# Editing a minibinder against a VapC toxin

The target is a VapC family toxin from a type II toxin-antitoxin system. The site studied here was largely helical and combined hydrophobic side chains with acidic ones.

Target sequence: MLDASAVIAWLKDEPGAALVDLALEGVGRAVISTVNLAEVMSFAAQAGQQTEEIMGLLRETGLAFLPLSTTQARRIGDLRPLTASAGLSLGDRACLALGQELGAQVLTTDRVWADLELSGLMVKLLR

Starting binder, 82 residues: ARYILVLIKSGNPELVEAIVNLVKFFLKNPYSFLDQMKAAIELYPGNPKLKEIYEKLKANPDKMPADDIREFLELVLKERNQ

Here is the predicted structure of the unmutated complex.
Amino acid sequence: MLDASAVIAWLKDEPGAALVDLALEGVGRAVISTVNLAEVMSFAAQAGQQTEEIMGLLRETGLAFLPLSTTQARRIGDLRPLTASAGLSLGDRACLALGQELGAQVLTTDRVWADLELSGLMVKLLR
Amino acid sequence: ARYILVLIKSGNPELVEAIVNLVKFFLKNPYSFLDQMKAAIELYPGNPKLKEIYEKLKANPDKMPADDIREFLELVLKERNQ
């Protein structure tokens, strides 16, 4: 599972992009929450890119776009008091909520996520 | 960051402009894309035009003309489709 920082690293070929390549090319299907996809689209638009082109490329990598559910929305709320001191955004909590729901490993560049002691959370740093 | 591999696996011509724009405006290191071009040449050794474009871009890596990138990607699609 990828957060927005992982996808952006892949797009820009920043450190950690090779680990994202492996996740996209592996036998399991990599996923992203549509909340985090929106963050990637906002980044692309700010950089003057056409978001439809970037979304098309990401779709062709095999990355699955998973819509935010009402169960995830409640879990995002439950995560706020547990993550308040770490300063996680709504989008960060959406990524964690989906990761907890699926039991999936979350790939991120954010070291703060690795220090969280949350039930069912598995984090892989891209560095 | 393996944009050309995504193009080859999908065969989707709509990705050509997406990749051109990524290389021109997002990619910090042009040698990353040159390496992808080299890998594609090894997949299609029977098309000498791929290597010609690669050598042209390798000679001036700070100048990645969109038309040359586009031509390379279109030739890769042509080779893929036979």
């Amino acid at each position: 599972m990828l957060d927005a920082s992982a996808v952006i690293a892949w797009l820009k070929d920043e450190p950690g992009a090779a680990l994202v390549d492996l996740a996209l090319e592996g036998v399991g299907r990599a996923v992203i929450s549509t909340v985090n996809l929106a963050e990637v689209m906002s980044f692309a638009a700010q950089a003057g890119q056409q978001t439809e082109e970037i979304m098309g490329l990401l779709r062709e990598t095999g990355l699955a776009f998973l819509p935010l559910s009402t169960t995830q929305a409640r879990r995002i709320g439950d995560l706020r008091p547990l993550t308040a001191s770490a300063g996680l955004s709504l989008g960060d909590r959406a990524c964690l909520a989906l990761g907890q729901e699926l039991g999936a490993q979350v790939l991120t560049t954010d070291r703060v996520w690795a220090d969280l002691e949350l039930s069912g959370l598995m984090v892989k740093l891209l560095r | 960051a393996r944009y050309i591999l995504v193009l080859i696996k999908s065969g989707n011509p709509e990705l050509v402009e997406a990749i051109v724009n990524l290389v021109k405006f997002f990619l910090k290191n042009p040698y990353s894309f040159l390496d992808q071009m080299k890998a594609a040449i090894e997949l299609y050794p029977g098309n000498p035009k791929l290597k010609e474009i690669y050598e042209k871009l390798k000679a001036n890596p700070d100048k990645m003309p969109a038309d040359d990138i586009r031509e390379f990607l279109e030739l890769v699609l042509k080779e893929r489709n036979q």

All structures and binding outcomes here came from computation, with no experimental measurement behind them. Each mutant carried several edits to the binder and was compared with the running best, initially the starting design.

## The binder's helices and loops across the site

The first mutant combined Leu5→Gln, Ser10→Val and Leu22→Ile, and predicted affinity fell sharply. In the binder's second helix, Leu22 had rested on the target's Leu11, Ile54 and Leu57, whereas isoleucine missed Leu11. Val10 still met the target's Glu60, but Gln5 lost a faint contact with its Glu25. Packing also loosened at binder Arg2 and Val6, so the cost may have been shared.

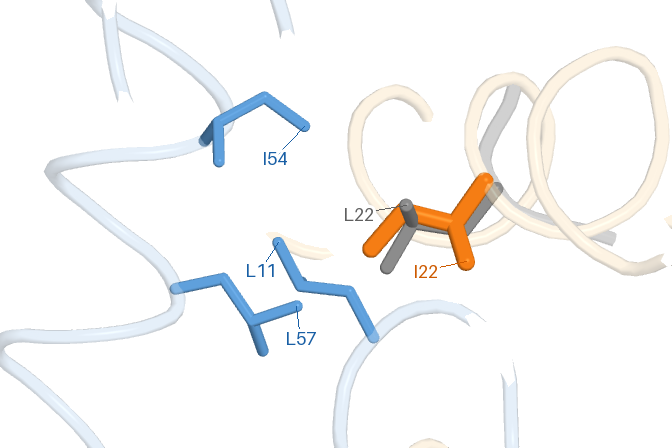
Leu22→Ile beside target Leu11, Ile54 and Leu57, with the old side chain gray, the new one orange and target residues blue. Here and below, any dashes link polar atoms that lie close in one sampled model; the description keeps to bonds found in a majority of the models.

Ala1→Tyr, Ser10→Lys and Ser32→Asn were computed to be highly unfavorable. Ala1 had touched the target's Asp13 and hydrogen-bonded through its backbone to Asp21, while Ser32 had bonded to that same Asp13 and Ser10 had met target Glu60. Larger side chains may have crowded these spots, but the mutant could not be placed reliably enough to tell.

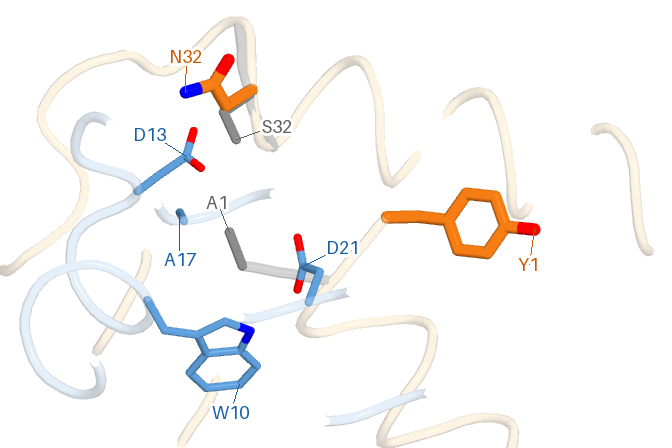
Ala1→Tyr and Ser32→Asn, laid onto the earlier design's pose, with target Trp10, Asp13, Ala17 and Asp21.

A mutant with Leu15→Glu and Phe26→Trp was inferior by the score. Glu15 kept leucine's contacts with the target's Leu57 and Glu60, but brought a negative charge close to that glutamate, a likely source of repulsion. The bulkier Trp26 reached the target's Leu11 and Lys12 while giving up its Ala47.

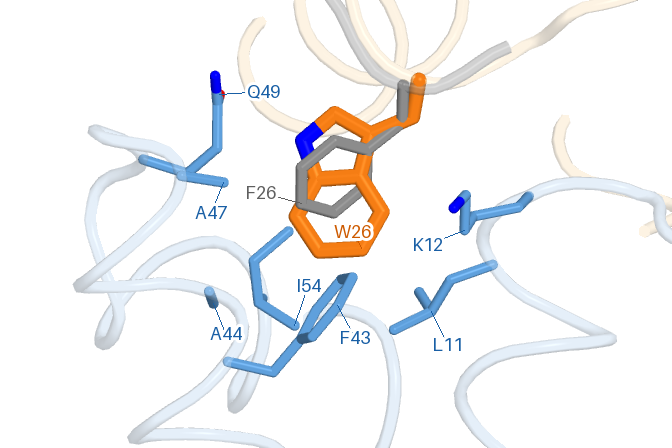
Phe26→Trp among target Leu11, Lys12, Phe43, Ala44, Ala47, Gln49 and Ile54.

Tyr3→Phe with Glu14→Lys was predicted to be harmless, though no improvement, and was not kept. Removing the hydroxyl cost a hydrogen bond to the backbone of the target's Leu11, but the ring packed against that leucine and stayed on Trp10. This suggested that the ring mattered more than its hydroxyl. Binder position 14 had no stable contact in either form.

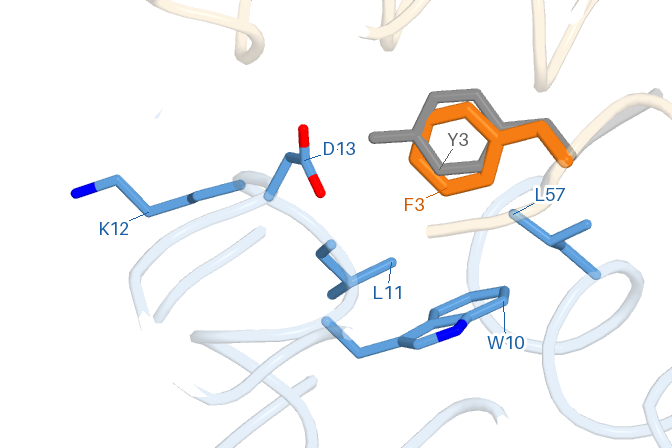
Tyr3→Phe with target Trp10, Leu11, Lys12, Asp13 and Leu57.

With Leu27→Pro and Asn81→Asp, predicted affinity rose, and this mutant became the running best. Leu27, in a binder loop, had lain against the target's Asp13, a poor partner for a greasy side chain. Neither new residue engaged the target steadily. Nearby, binder Phe25 took over from Phe26 on the target's Ala47, and binder Leu22 lost touch with target Leu11 and Leu57. Proline may have steadied the loop, but the contacts did not explain the gain.

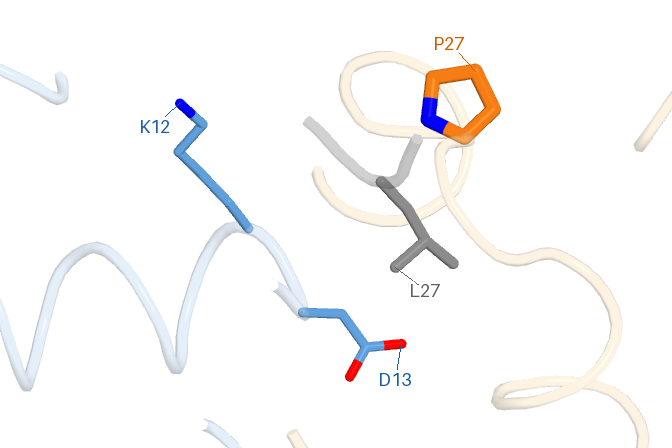
Leu27→Pro near target Lys12 and Asp13.

The conservative pair Leu7→Ile and Ile53→Val was predicted to be very harmful. Neither position contacted the target steadily before or after, although contacts shifted around the binder's N-terminus. Altered packing within the binder was a possible cause, since even similar side chains fill space differently.

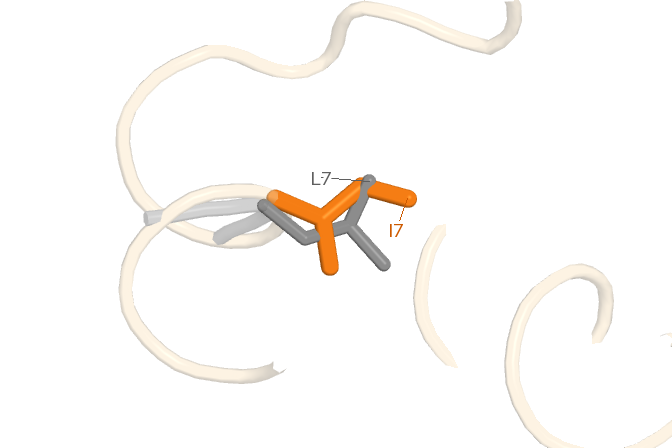
Leu7→Ile, with no target residue close enough to be drawn.

Asn21→Gln, Leu22→Thr and Asn29→Arg gave a far inferior score. Gln21 kept a hydrogen bond to the target's Glu53 and added bonds to its Gln49 and Gln50, while Arg29 lost a slight contact with target Asp13. The small, polar Thr22 only grazed the target's Ile54, where leucine had packed. The extra hydrogen bonds may have been poor compensation for that hydrophobic contact.

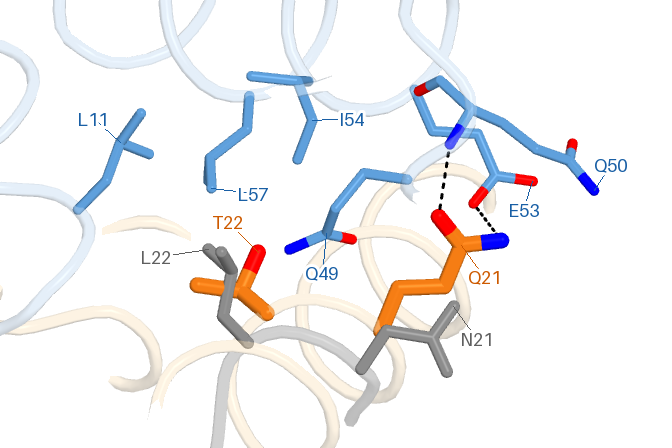
Leu22→Thr and Asn21→Gln with target Leu11, Gln49, Gln50, Glu53, Ile54 and Leu57.

## The N-terminus and the polar rim

Predicted affinity dropped steeply with Arg2→Ile and Lys38→Glu. Arg2 had formed a salt bridge with the target's Glu25 and a backbone hydrogen bond to its Asp21. Isoleucine retained only packing against that aspartate. Binder position 38 made no lasting contact, so the missing positive charge beside these acids was the more direct explanation.

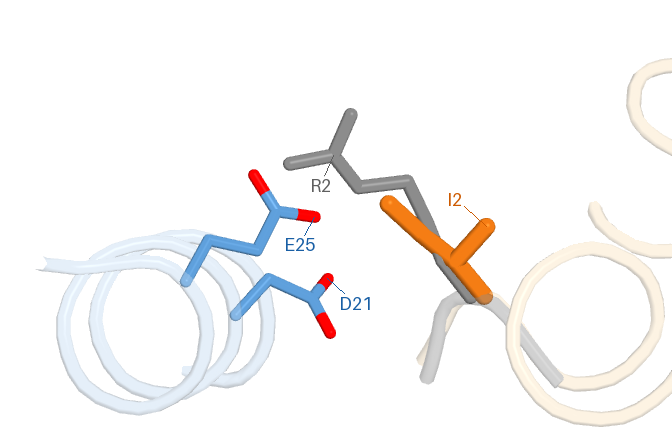
Arg2→Ile beside target Asp21 and Glu25.

Tyr3→Phe, Lys28→Ala and Glu52→Ala were computed to be favorable, and all were carried forward in the new running best. Lys28 had sat near the target's Lys12. Alanine removed that pairing of like charges and settled against target Asp13, while binder Asn29 gained a hydrogen bond to the backbone of target Leu11. Binder Leu22 regained the same leucine, Phe3 lay on the target's Trp10 and Leu57, and position 52 stayed out of contact. Since the earlier Phe3 mutant had been neutral, relief of repulsion was a plausible cause, though it was never tested alone.

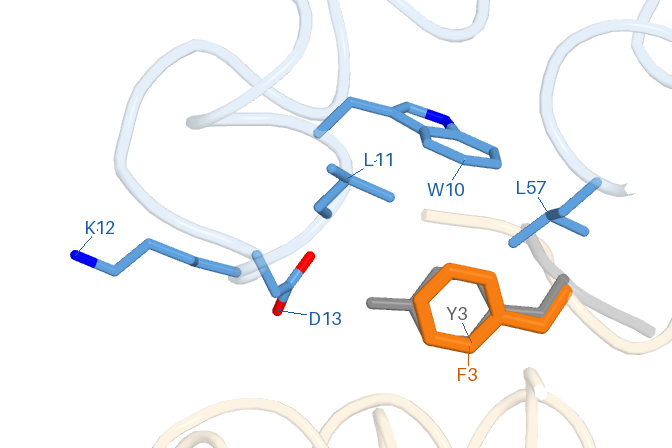
Tyr3→Phe shown with target Trp10, Leu11, Lys12, Asp13 and Leu57.

Leu15→Pro, Asn47→Asp and Glu74→Leu left predicted affinity about level, so the running best stood. Proline preserved leucine's packing on the target's Leu57 and Glu60, and the other edited positions had no steady partner. Proline often disrupts helices, but its place near the start of one may have made it tolerable.

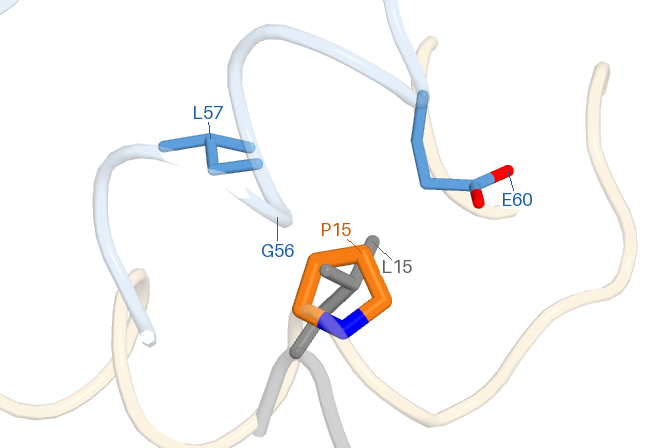
Leu15→Pro against target Gly56, Leu57 and Glu60.

The mutant bearing Ala1→Val, Ala18→Gln and Phe26→Met scored as greatly inferior. Ala1 had fitted against the target's Trp10, Ala18 against its Glu53, and Phe26 against its Lys12, Phe43 and Ala47. Enlarging the alanines or losing the flat ring could each have spoiled the fit, but no trustworthy binding arrangement emerged to distinguish them.

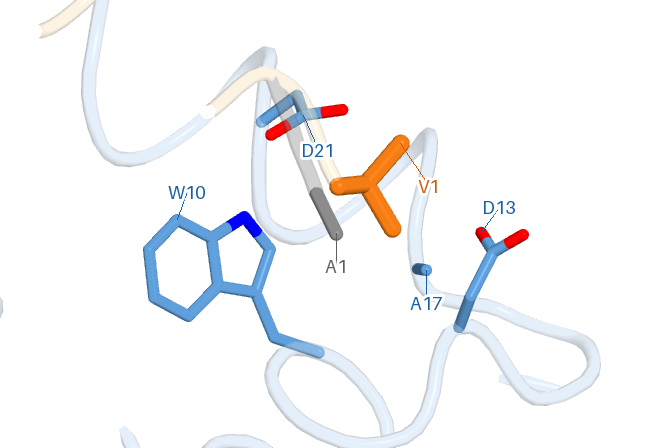
Ala1→Val with target Trp10, Asp13, Ala17 and Asp21.

## The hydrophobic patch and its borders

Leu5→Phe, Leu15→Phe and Leu22→Ile were predicted to be strongly harmful. Leu15 had covered the target's Leu57 and Glu60, Leu22 its Leu11 and Ile54, and Leu5 had brushed its Glu25. The mutant's position on the target was too uncertain to reveal new contacts. All the replacements were hydrophobic, which suggested that shape mattered too.

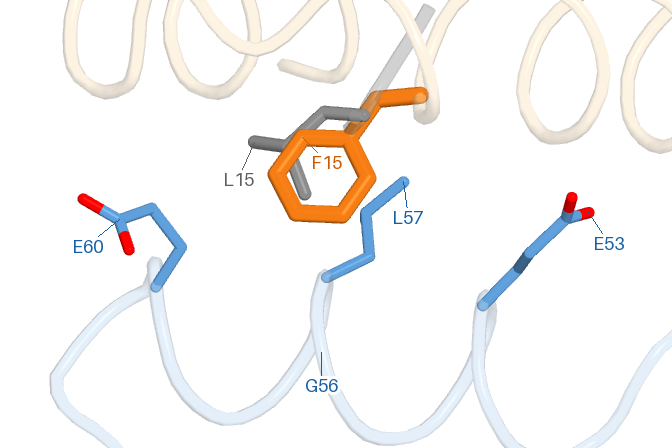
Leu15→Phe with target Glu53, Gly56, Leu57 and Glu60.

Arg2→Ala, Leu5→Ile and Leu22→Ile brought a large fall in predicted affinity. Ala2 kept the backbone bond to the target's Asp21 but could not form the salt bridge with its Glu25, which Ile5 skimmed as leucine had. Ile22 again missed the target's Leu11, perhaps because branching close to the backbone changed its reach. Either loss could have contributed.

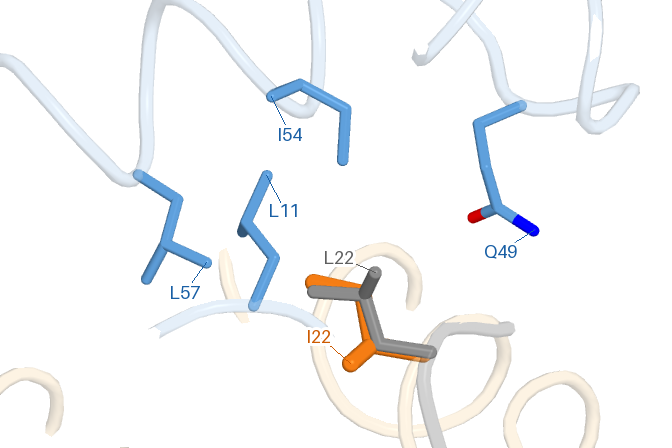
Leu22→Ile with target Leu11, Gln49, Ile54 and Leu57.

Leu5→Asp, Leu22→Phe and Phe25→Asn were computed to be markedly unfavorable. Phe22 held the target's Leu11 and Ile54 and added its Gln49, but Asn25 hardly met target Ala47, where the ring had packed. Asp5 made no stable contact, and the target's Glu25 exchanged its salt bridge with binder Arg2 for one with Lys9. The larger residue at position 22 may have displaced its neighbors, though the other edits offered explanations too.

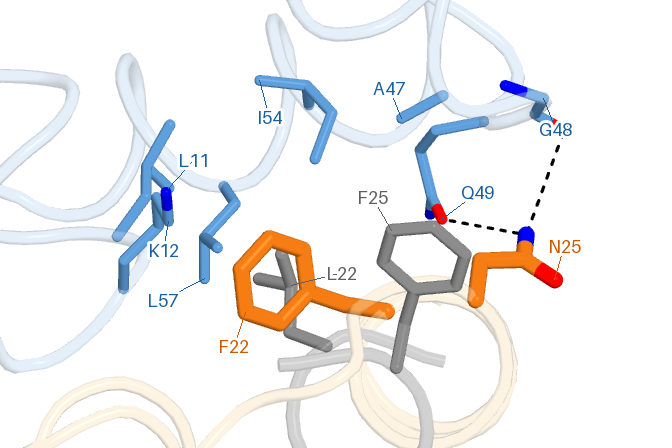
Leu22→Phe and Phe25→Asn with target Leu11, Lys12, Ala47, Gly48, Gln49, Ile54 and Leu57.

By the score, Val6→Met with Ser10→His was inferior. Met6 added the target's Trp10 to valine's contacts with its Leu57, Glu60 and Thr61, and His10 formed hydrogen bonds to that Glu60. However, binder Phe3 left the tryptophan and Ala1 lost its backbone bond to target Asp21. The larger side chains may have gained contacts at their neighbors' expense.

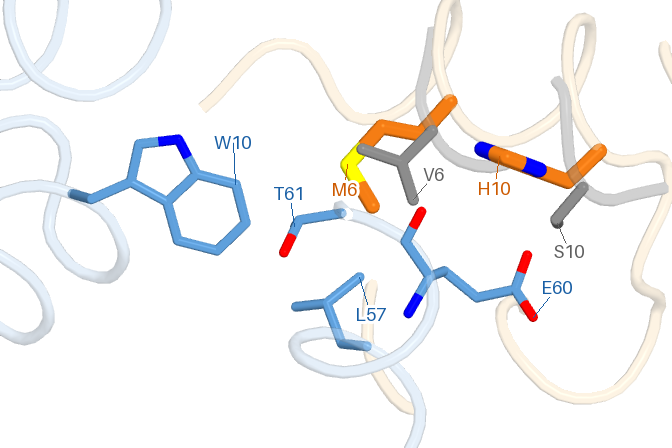
Val6→Met and Ser10→His with target Trp10, Leu57, Glu60 and Thr61.

Predicted affinity fell a long way with Arg2→Ile, Ile8→Gln and Leu15→Ala. This time Ile2 kept the backbone bond to the target's Asp21 and packed against its Glu25, but the salt bridge was gone, again pointing to charge. Ala15 scarcely reached the target's Leu57, and position 8 had no steady contact either way.

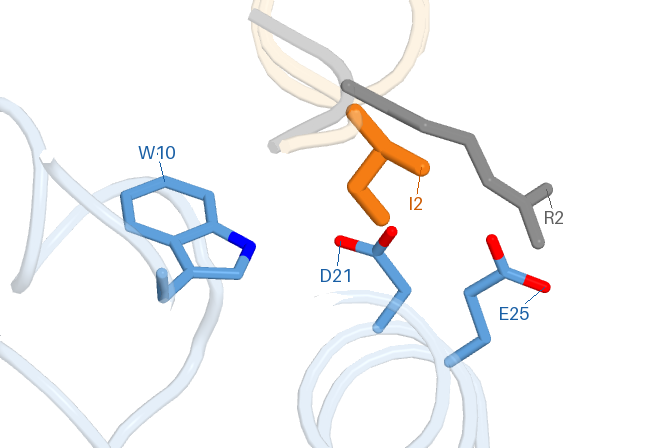
Arg2→Ile with target Trp10, Asp21 and Glu25.

Ala1→Pro, Asn21→Ser and Lys28's replacement edited once more, as Ala28→Glu, were together predicted to be harmful. Pro1 packed on the target's Trp10 and Asp13 but lost the backbone bond to its Asp21. Ser21 gained a hydrogen bond to target Gln49. Glu28 only brushed the target's Lys12 and Asp13, where alanine had packed on the aspartate, so reversing the original charge brought no salt bridge.

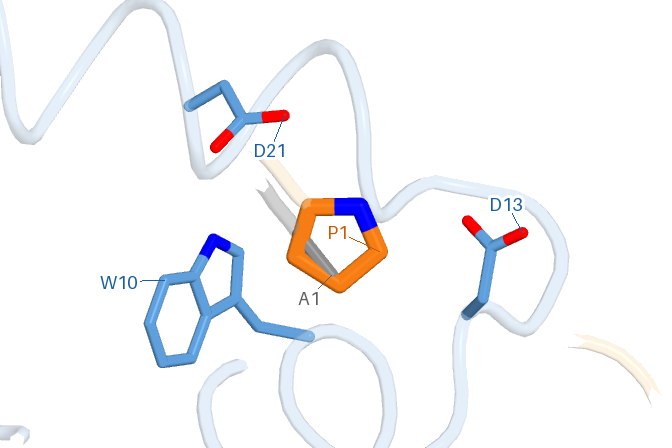
Ala1→Pro with target Trp10, Asp13 and Asp21.

## The interface as a whole

The best design carried Tyr3→Phe, Leu27→Pro, Lys28→Ala, Glu52→Ala and Asn81→Asp. It was superior to the start by the score, and its interface was predicted with confidence.

Final binder: ARFILVLIKSGNPELVEAIVNLVKFFPANPYSFLDQMKAAIELYPGNPKLKAIYEKLKANPDKMPADDIREFLELVLKERDQ

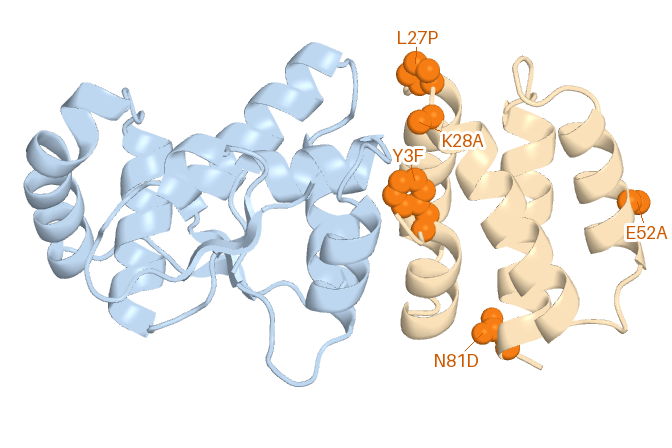
The final complex, with the target pale blue, the binder pale orange and side chains that differ from the start as orange spheres.

Because edits always came in groups, preferences at single positions remained inferences. The predictions favored a hydrophobic center, with an aromatic ring at binder position 3 against the target's Trp10, compact Val6 and Leu15 over its Leu57, and Leu22 on its Leu11 and Ile54. Proline appeared tolerable at position 15. Binder Phe25 and Phe26 covered the area around target Phe43 and Ala47.

At the rim, the predictions favored binder Arg2 opposite the target's Glu25 and small residues at binder positions 1, 10 and 28. Binder Asn12 and Ser32 supplied hydrogen bonds to target Glu60 and Asp13, respectively, and Asn29 to the backbone of target Leu11.

The predictions argued against like charges beside the target's Lys12 or Glu60, extra bulk at the small rim positions, and replacing binder Arg2 or Leu22, since every mutant that changed either scored far lower. They also urged caution with binder Leu7 and Ile53, where mild edits outside the interface were computed to be costly together.